Engineer: The target is a 2Fe-2S iron-sulfur cluster binding domain-containing protein from Treponema, possibly just one domain of it, and the binder is a 72-residue minibinder.

Target sequence: MKIPVTLDGKKTVLEAFPYEKLINVLRRNGRLSAKCGCGEGVCGACTVCLNGKAVPSCLVPAALARDADIVTLDAFTKTEDYGDIAKGFNKAGIRLCGYCNAGKIFAARAVLNTAVKPARKMIAEQVSHLSPCCTNTDMLVDGILYAFDFKVQRMGAQKNAK

Starting binder: STVEEGAALIYAEADRYPVLRERFEEPVLGALIRREIRRAAREKGVTDRRSAHRALSEALQVAAAEYVELRQ

Computed backbone of the complex, before any changes:
């Protein structure tokens, strides 16, 4: 079956079997940052943004992604927001294993898209479902808050330079 | 323990993903998803978040495949 989507900013037609999970189709289309992990929603390895929201791509049937906007980590790592997240995680001492990165990075992205700096408690609640395999919740919250501060600094510098 | 309790865990897991949860309100697809969730709650031991996630994944997979067939 043919599934029209916007994949990483480009209108694309995905081909899939009726029962196929989105993760398999994305990987077949070269998006290898999405990795098969636990299959149980805890590791975060298969996370993508679907219509602006982080979801496990191993949960989503490809057929249900019709007309969706899909952003993978392969594309997000090229953005300025990713740079802020990388700096924030580094400042917090977070070292991602390279396997479950997407879940933690896209959780940070969701926070960076808020207009007002969220409280630690709200961030902790938003990331509490993620496996602590590479970092604990407190370190992850610290890293996300640092990333938010780096984004505010970058946006302030860009406004002043204009 | 009960079918109702198992189904509640599956819906709670789905609520974590609003972009998917909103599809449960569609007339045809939503009905298929709800049917498959109830089947999973009846037939599988859904007692925790991990078993709820696996049940949700299977319910969505089966419902989506049937939905596609109905549209063909």
């Amino acid at each position: 079956m043919k599934i029209p989507v916007t994949l990483d900013g480009k209108k694309t037609v995905l081909e899939a079997f009726p029962y196929e999970k989105l993760i398999n189709v994305l990987r077949r289309n070269g998006r290898l940052s999405a990795k098969c992990g636990c299959g149980e929603g805890v590791c975060g390895a298969c996370t993508v943004c679907l219509n602006g929201k982080a979801v496990p791509s191993c949960l989503v049937p490809a057929a249900l992604a019709r007309d969706a906007d899909i952003v993978t980590l392969d594309a997000f790592t090229k953005t300025e927001d990713y740079g802020d997240i990388a700096k924030g995680f580094n400042k917090a001492g977070i070292r991602l294993c390279g396997y479950c990165n997407a879940g933690k990075i896209f959780a940070a992205r969701a926070v960076l898209n808020t207009a007002v700096k969220p409280a630690r408690k709200m961030i902790a609640e938003q990331v509490s479902h993620l496996s602590p395999c590479c970092t604990n919740t407190d370190m992850l919250v610290d890293g996300i808050l640092y990333a938010f501060d780096f984004k505010v600094q970058r946006m302030g510098a860009q406004k002043n330079a204009k | 323990s009960t079918v109702e309790e198992g189904a509640a865990l599956i819906y709670a897991e789905a609520d974590r993903y609003p972009v998917l949860r909103e599809r449960f309100e569609e007339p045809v697809l939503g009905a298929l998803i709800r049917r498959e969730i109830r089947r999973a709650a009846r037939e599988k031991g859904v007692t925790d978040r991990r078993s709820a996630h696996r049940a949700l994944s299977e319910a969505l997979q089966v419902a989506a495949a049937e939905y596609v067939e109905l549209r063909q």

Where does the binder sit?

Analyst: Across a largely nonpolar stretch of the target that includes V55, P56, L59, P61 and L64, with Y19, E40, K53 and H129 also at the site. All structures and outcomes here are computed, reflecting a model's assessment of the interface rather than any measurement.

Engineer: Call the best design so far the template, and compare each variant with it. What does the binder replacement L20A do?

Analyst: It makes the design far less likely to bind, by the model. In helix 2, L20 lies against target L59 and V60. Alanine probably leaves a gap in that hydrophobic contact, and the variant cannot be placed reliably.

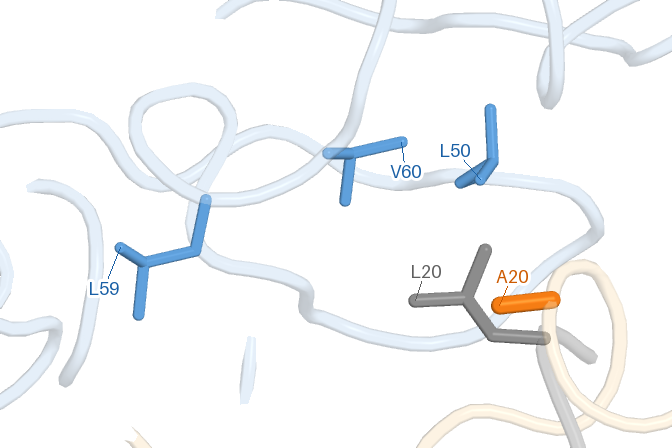
L20A near target L50, L59 and V60, with the old side chain gray, the new one orange and target residues blue. The close-ups each come from a single predicted structure, whose polar contacts are dashed; only those that persist from model to model count as bonds in the text.

Engineer: And R49L/S57V, both in helix 4?

Analyst: That variant is predicted to bind much more weakly. R49 hydrogen-bonds to the target's G41 backbone and touches H129, while S57 grazes target K21, C58 and L59. Both new side chains are nonpolar, but without a dependable structure neither can be singled out.

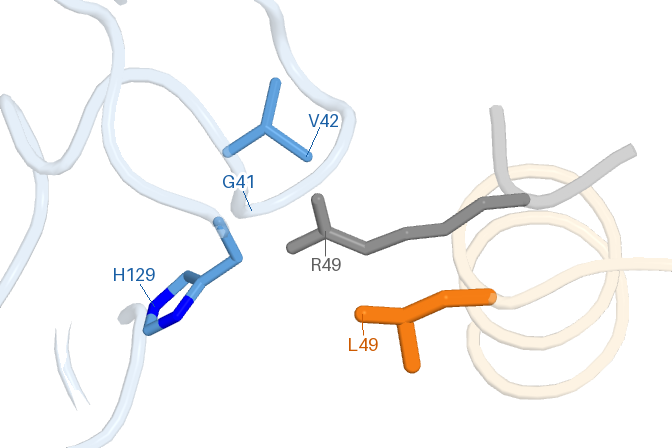
R49L beside target G41, V42 and H129.

Engineer: What about R49Y alone?

Analyst: It is computed to be unfavorable. Tyrosine rests against target V42 but gives up the G41 hydrogen bond and the H129 contact. Arginine's long, flexible polar side chain may suit these loops better than a rigid ring.

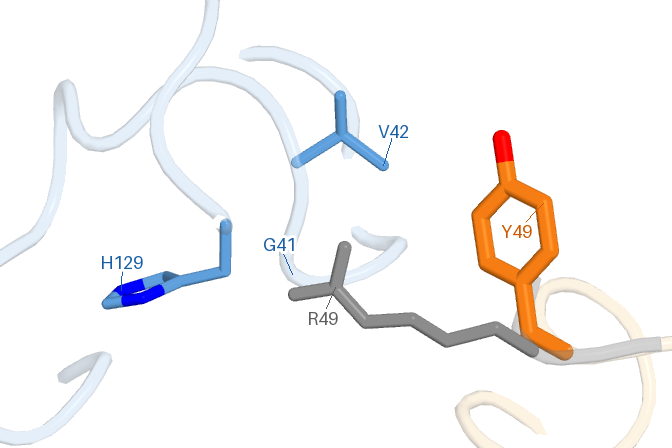
R49Y with target G41, V42 and H129.

Engineer: How does R16N/R23F fare?

Analyst: It is predicted to bind more tightly, and becomes the template. At the end of helix 1, N16 still touches target H129, without arginine's hydrogen bond. In helix 2, F23 trades a hydrogen bond to the target's L64 backbone for nonpolar contact with that leucine. Binder S57 also gains a hydrogen bond to target K21. A ring against leucine is a plausible benefit, but the replacements share the credit.

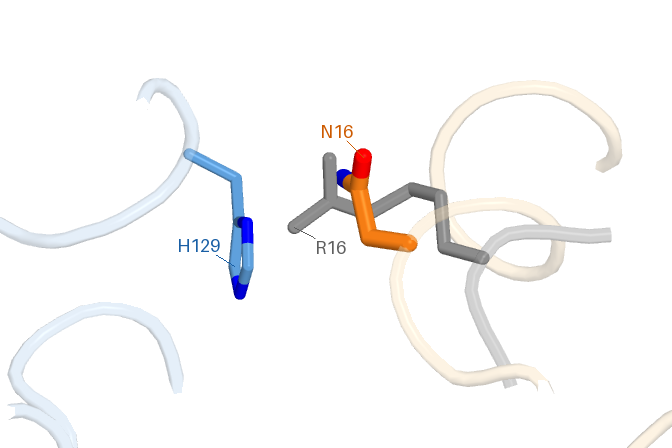
R16N next to target H129.

Engineer: Q61K, in helix 4?

Analyst: Predicted binding is essentially unchanged. Lysine loses glutamine's hydrogen bond to the target's Y19 backbone but still leans on that residue, so the bond seems dispensable. Q61 stays.

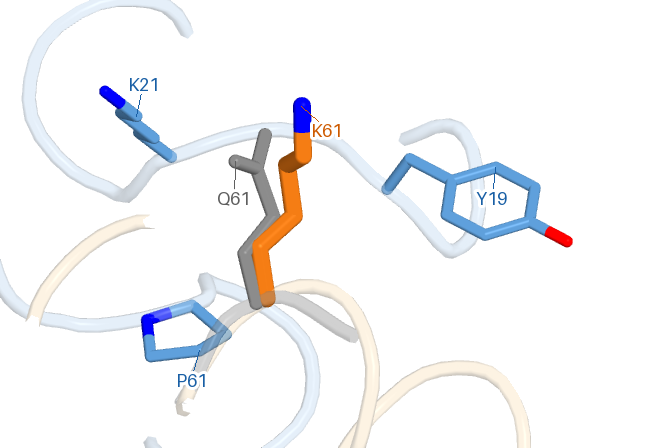
Q61K among target Y19, K21 and P61.

Engineer: What happens with L56F, in the same helix?

Analyst: By the model, the variant is less likely to bind. Leucine and phenylalanine both meet target L59, so the contacts don't explain it. The larger ring may simply fit less well.

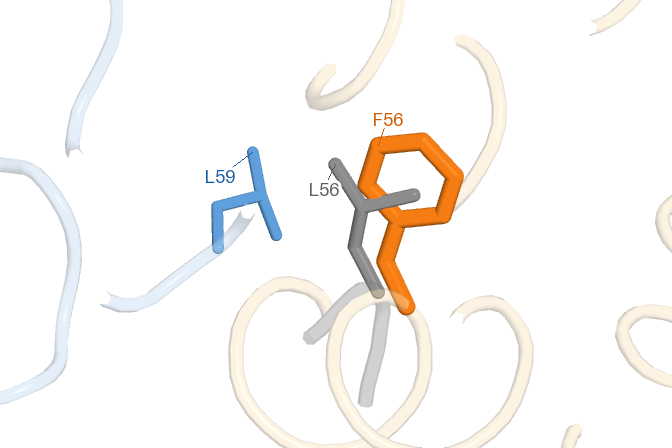
L56F against target L59.

Engineer: And P18E, in helix 2?

Analyst: This replacement is computed to be favorable and joins the template. Proline only brushes target K53, whereas glutamate lies along it and forms a salt bridge. Matching that positive charge is the likely gain, though binder H53 also recovers a hydrogen bond to the target's G41 backbone.

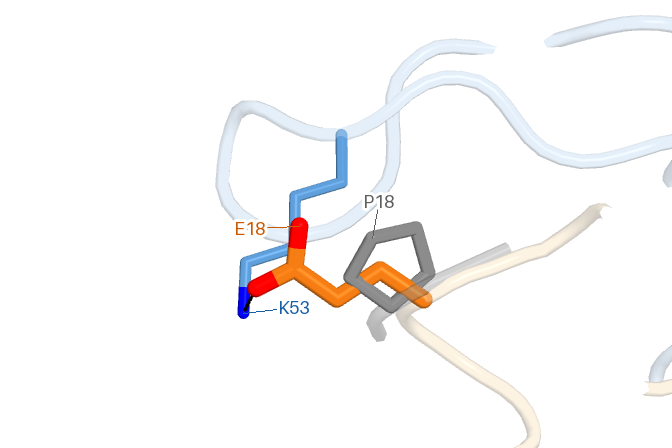
P18E beside target K53.

Engineer: What comes of V19F/R54Y?

Analyst: Weaker binding is predicted. V19 in helix 2 nestles against target L50, K53 and V55; phenylalanine keeps V55 but reaches toward L59 and V60. In helix 4, Y54 swaps a faint contact with target E40 for a hydrogen bond to the C38 backbone. Binder N16 and Y17 both lose target H129, so the new rings may be displacing their neighbors.

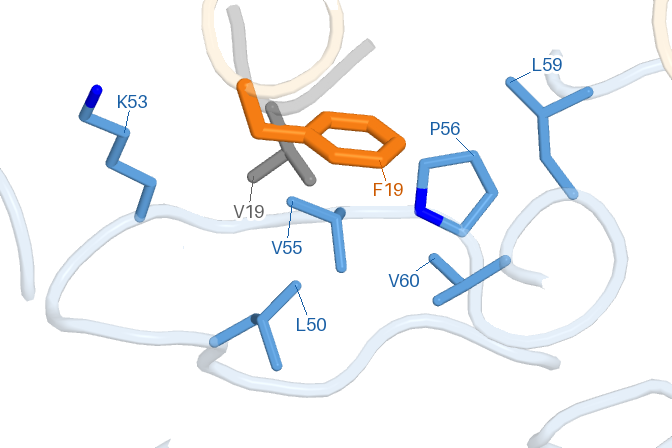
V19F with target L50, K53, V55, P56, L59 and V60.

Engineer: How about R50K/L56F?

Analyst: The pair is computed to be strongly unfavorable. In helix 4, K50 preserves arginine's salt bridge to target E40, and F56 still meets target L59, but binder S57 loses its hydrogen bond to the target's C58 backbone. L56F alone hurt an earlier template less, so lysine may add to the cost.

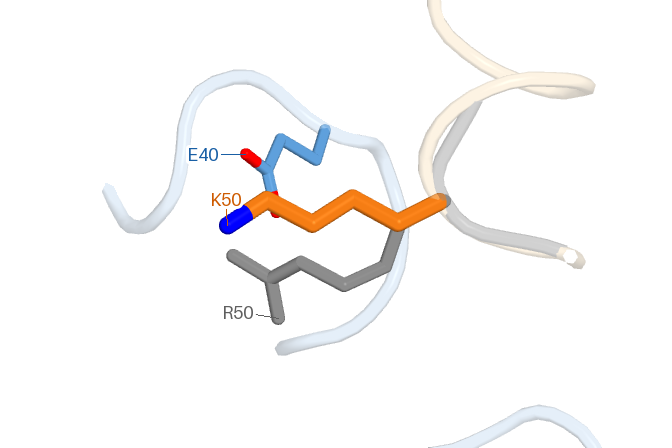
R50K near target E40, with the old binder overlaid on the new pose.

Engineer: N16D/A65S?

Analyst: The model makes this one less likely to bind. D16 keeps the contact with target H129. In helix 4, A65 touches target P18 and Y19, while serine retains only Y19. A hydroxyl may suit that nonpolar spot poorly, though aspartate's charge could also matter.

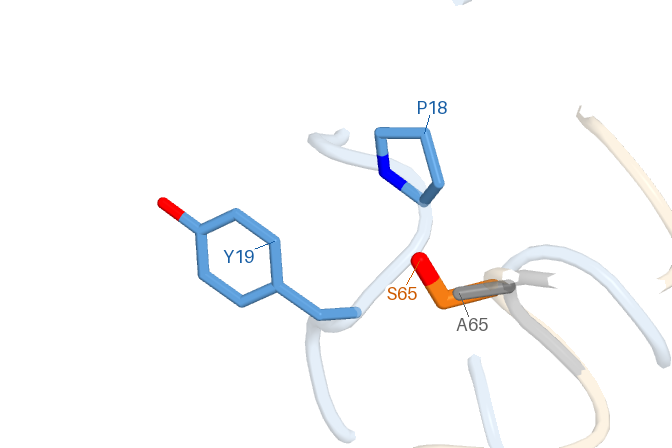
A65S beside target P18 and Y19.

Engineer: What does Y17F/V68E do?

Analyst: It is predicted to bind more weakly. In the loop after helix 1, F17 keeps tyrosine's contacts with target V55, P56, L59 and H129. In helix 4, E68 touches target M1 as valine does, adding A63 and a salt bridge to R66. However, binder R71 comes close to the like-charged R66, and binder S57 loses its bond to target K21. The new salt bridge is apparently not enough, and blame can't be divided.

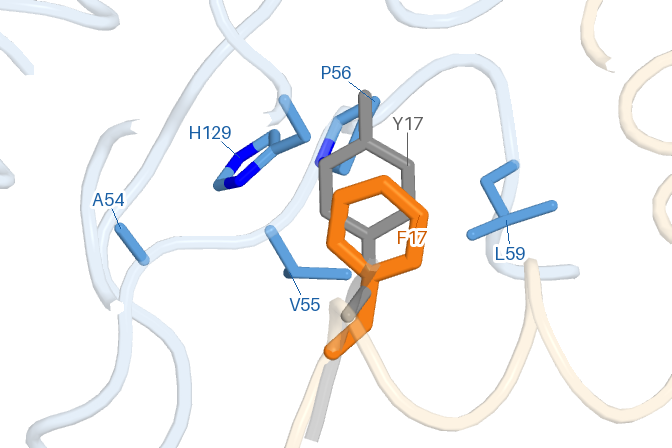
Y17F with target A54, V55, P56, L59 and H129.

Engineer: And L56E/L60M?

Analyst: That variant is much less likely to bind, by the model, which finds no trustworthy arrangement for it. Both helix 4 leucines cover target L59, and L60 also meets P61. Burying a charge at position 56 is a plausible cause, but methionine isn't assessed separately.

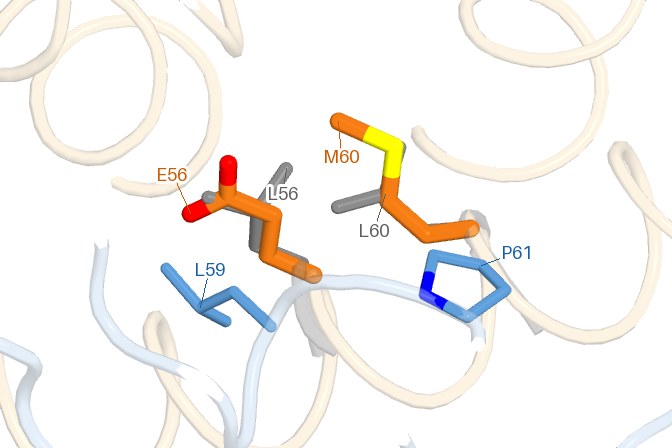
L60M and L56E near target L59 and P61.

Engineer: What about L29F/S57W?

Analyst: The computed effect is very unfavorable, leaving the binder's placement uncertain. L29 in helix 3 touches target L64, and S57 hydrogen-bonds to target K21 and the C58 backbone. Tryptophan cannot reproduce serine's compact bonding and probably crowds the site, though F29 may contribute.

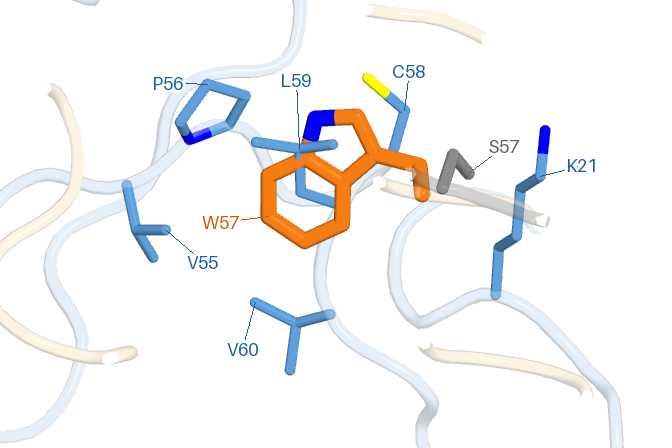
S57W, overlaid on the earlier design's pose, among target K21, V55, P56, C58, L59 and V60.

Engineer: How does E18P/L60N compare?

Analyst: It is predicted to bind about as well as the template, which stays. Restoring proline removes the salt bridge to target K53. N60 keeps leucine's contact with target P61 and exchanges nonpolar contact with L59 for a hydrogen bond to its backbone, while binder L20 settles against target V55 and L59. Since P18E helped earlier, asparagine may be offsetting its reversal.

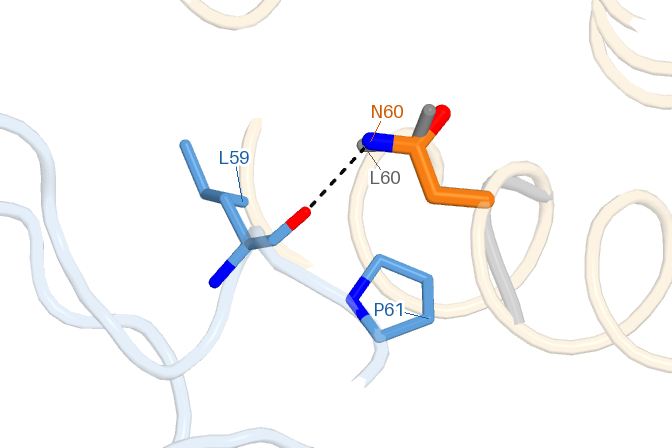
L60N beside target L59 and P61.

Engineer: V19I/A65V?

Analyst: The pair is computed to be roughly neutral, so it isn't kept. I19 holds valine's contacts and adds target N51, and V65 meets target P18 and Y19 just as alanine does. Both spots seem to accept slightly larger aliphatic side chains.

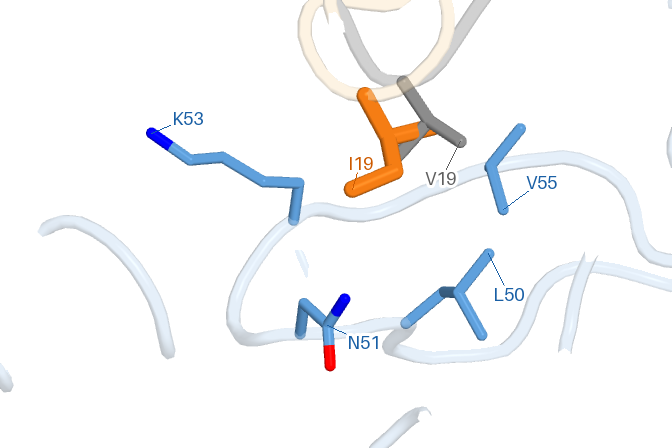
V19I with target L50, N51, K53 and V55.

Engineer: What about H53N/L60N?

Analyst: By the model, this variant is more likely to bind, and it becomes the template. In helix 4, H53 spans target E40, G41, V42, P56, C58 and L59; the smaller N53 keeps only E40, including a backbone hydrogen bond. N60 again bonds to the target's L59 backbone, binder L20 again meets target V55 and L59, and binder Y17 gains a hydrogen bond to target H129. Well-placed amides may matter more than broad coverage here, though neither replacement is isolated.

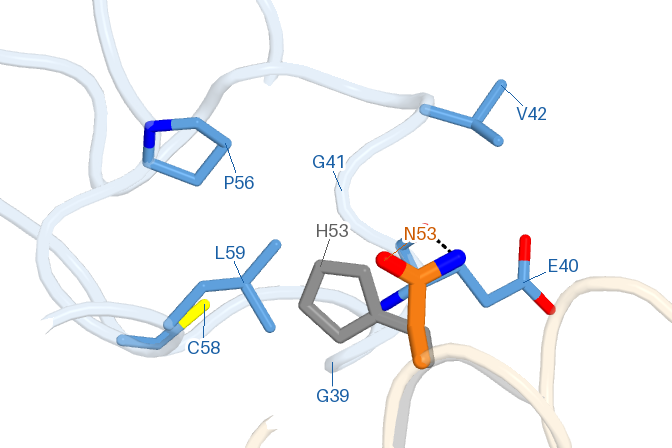
H53N with target G39, E40, G41, V42, P56, C58 and L59.

Engineer: And Y17D/E18T?

Analyst: Far weaker binding is predicted, with no credible complex. Y17 lies across target V55, P56 and H129, and E18 pairs with target K53. Aspartate replaces the ring with a short charged group and threonine cannot form the salt bridge, so both losses may count.

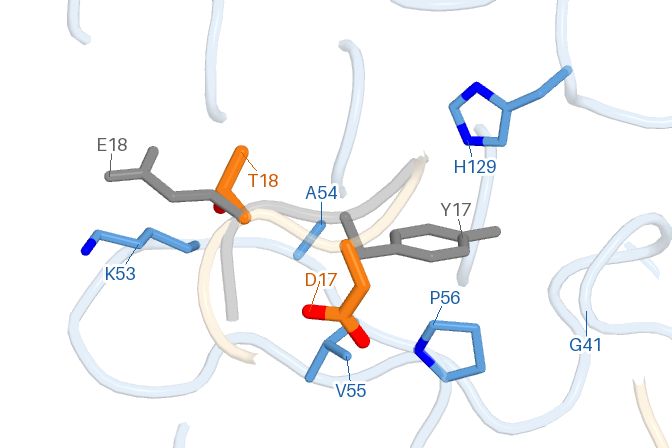
Y17D and E18T, overlaid on the earlier design's pose, near target G41, K53, A54, V55, P56 and H129.

Engineer: What does Y17E do alone?

Analyst: It is computed to be highly unfavorable. The binder shifts to a different pose, where E17 forms a salt bridge with target R66 instead of covering V55, P56 and H129. This suggests that tyrosine anchors the original arrangement and a carboxylate cannot stand in.

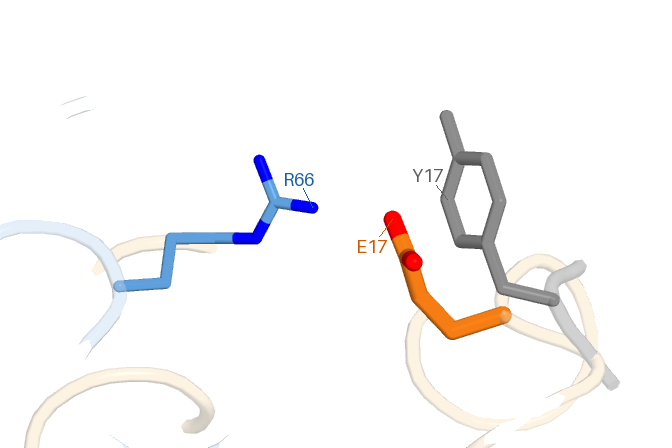
Y17E with target R66, the old binder overlaid on the new pose.

Engineer: And Y17I/L20N?

Analyst: The variant is far less likely to bind, by the model, and its position is unresolved. Isoleucine lacks Y17's ring and its hydrogen bond to target H129, while asparagine puts a polar group where L20 meets target V55 and L59. Either could be responsible, and the result is consistent with both L20A and Y17E.

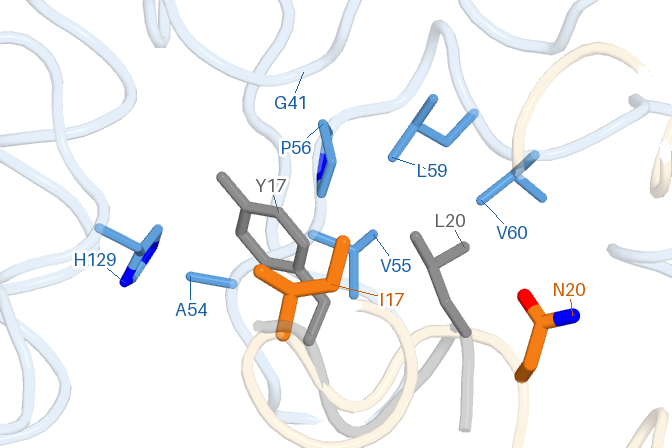
Y17I and L20N near target G41, A54, V55, P56, L59, V60 and H129.

Engineer: Which design is best overall?

Analyst: The one carrying R16N/P18E/R23F/H53N/L60N. It is predicted to bind much more tightly than the starting binder, with a confidently modelled interface.

Final binder: STVEEGAALIYAEADNYEVLREFFEEPVLGALIRREIRRAAREKGVTDRRSANRALSEANQVAAAEYVELRQ

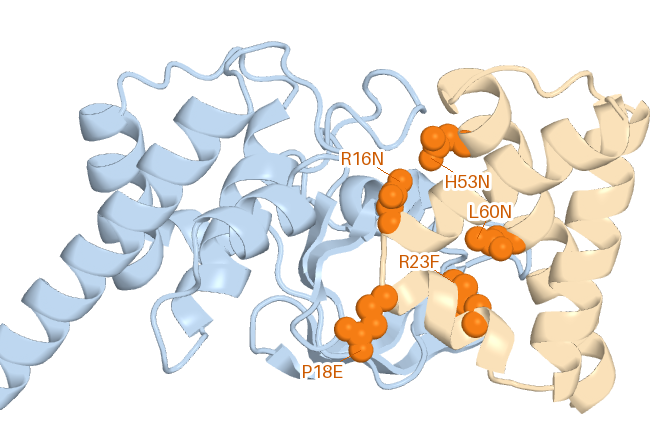
The whole final complex, with the target pale blue, the binder pale orange and side chains that differ from the start as orange spheres.

Engineer: So what does this target want from a binder?

Analyst: The predictions favor a nonpolar center with well-placed polar partners. Binder Y17 and L20 have the clearest support as anchors: an aromatic ring over target V55, P56 and H129, and a full-sized hydrophobic side chain against V55 and L59. Binder E18 answers target K53, and R49 is preferred to tyrosine near target V42 and H129.

Evidence from paired replacements is less direct. It favors binder N16 beside target H129, F23 against target L64, and small polar N53, S57 and N60 bonding to the target backbone at E40, C58 and L59. Modest aliphatic side chains suit binder positions 19 and 65.

The predictions argue against shrinking binder L20, putting an acid at 17, or placing phenylalanine at 56, and more tentatively against charge at 56 or bulky rings at 19 and 57. An added salt bridge or a broader contact does not by itself bring tighter predicted binding.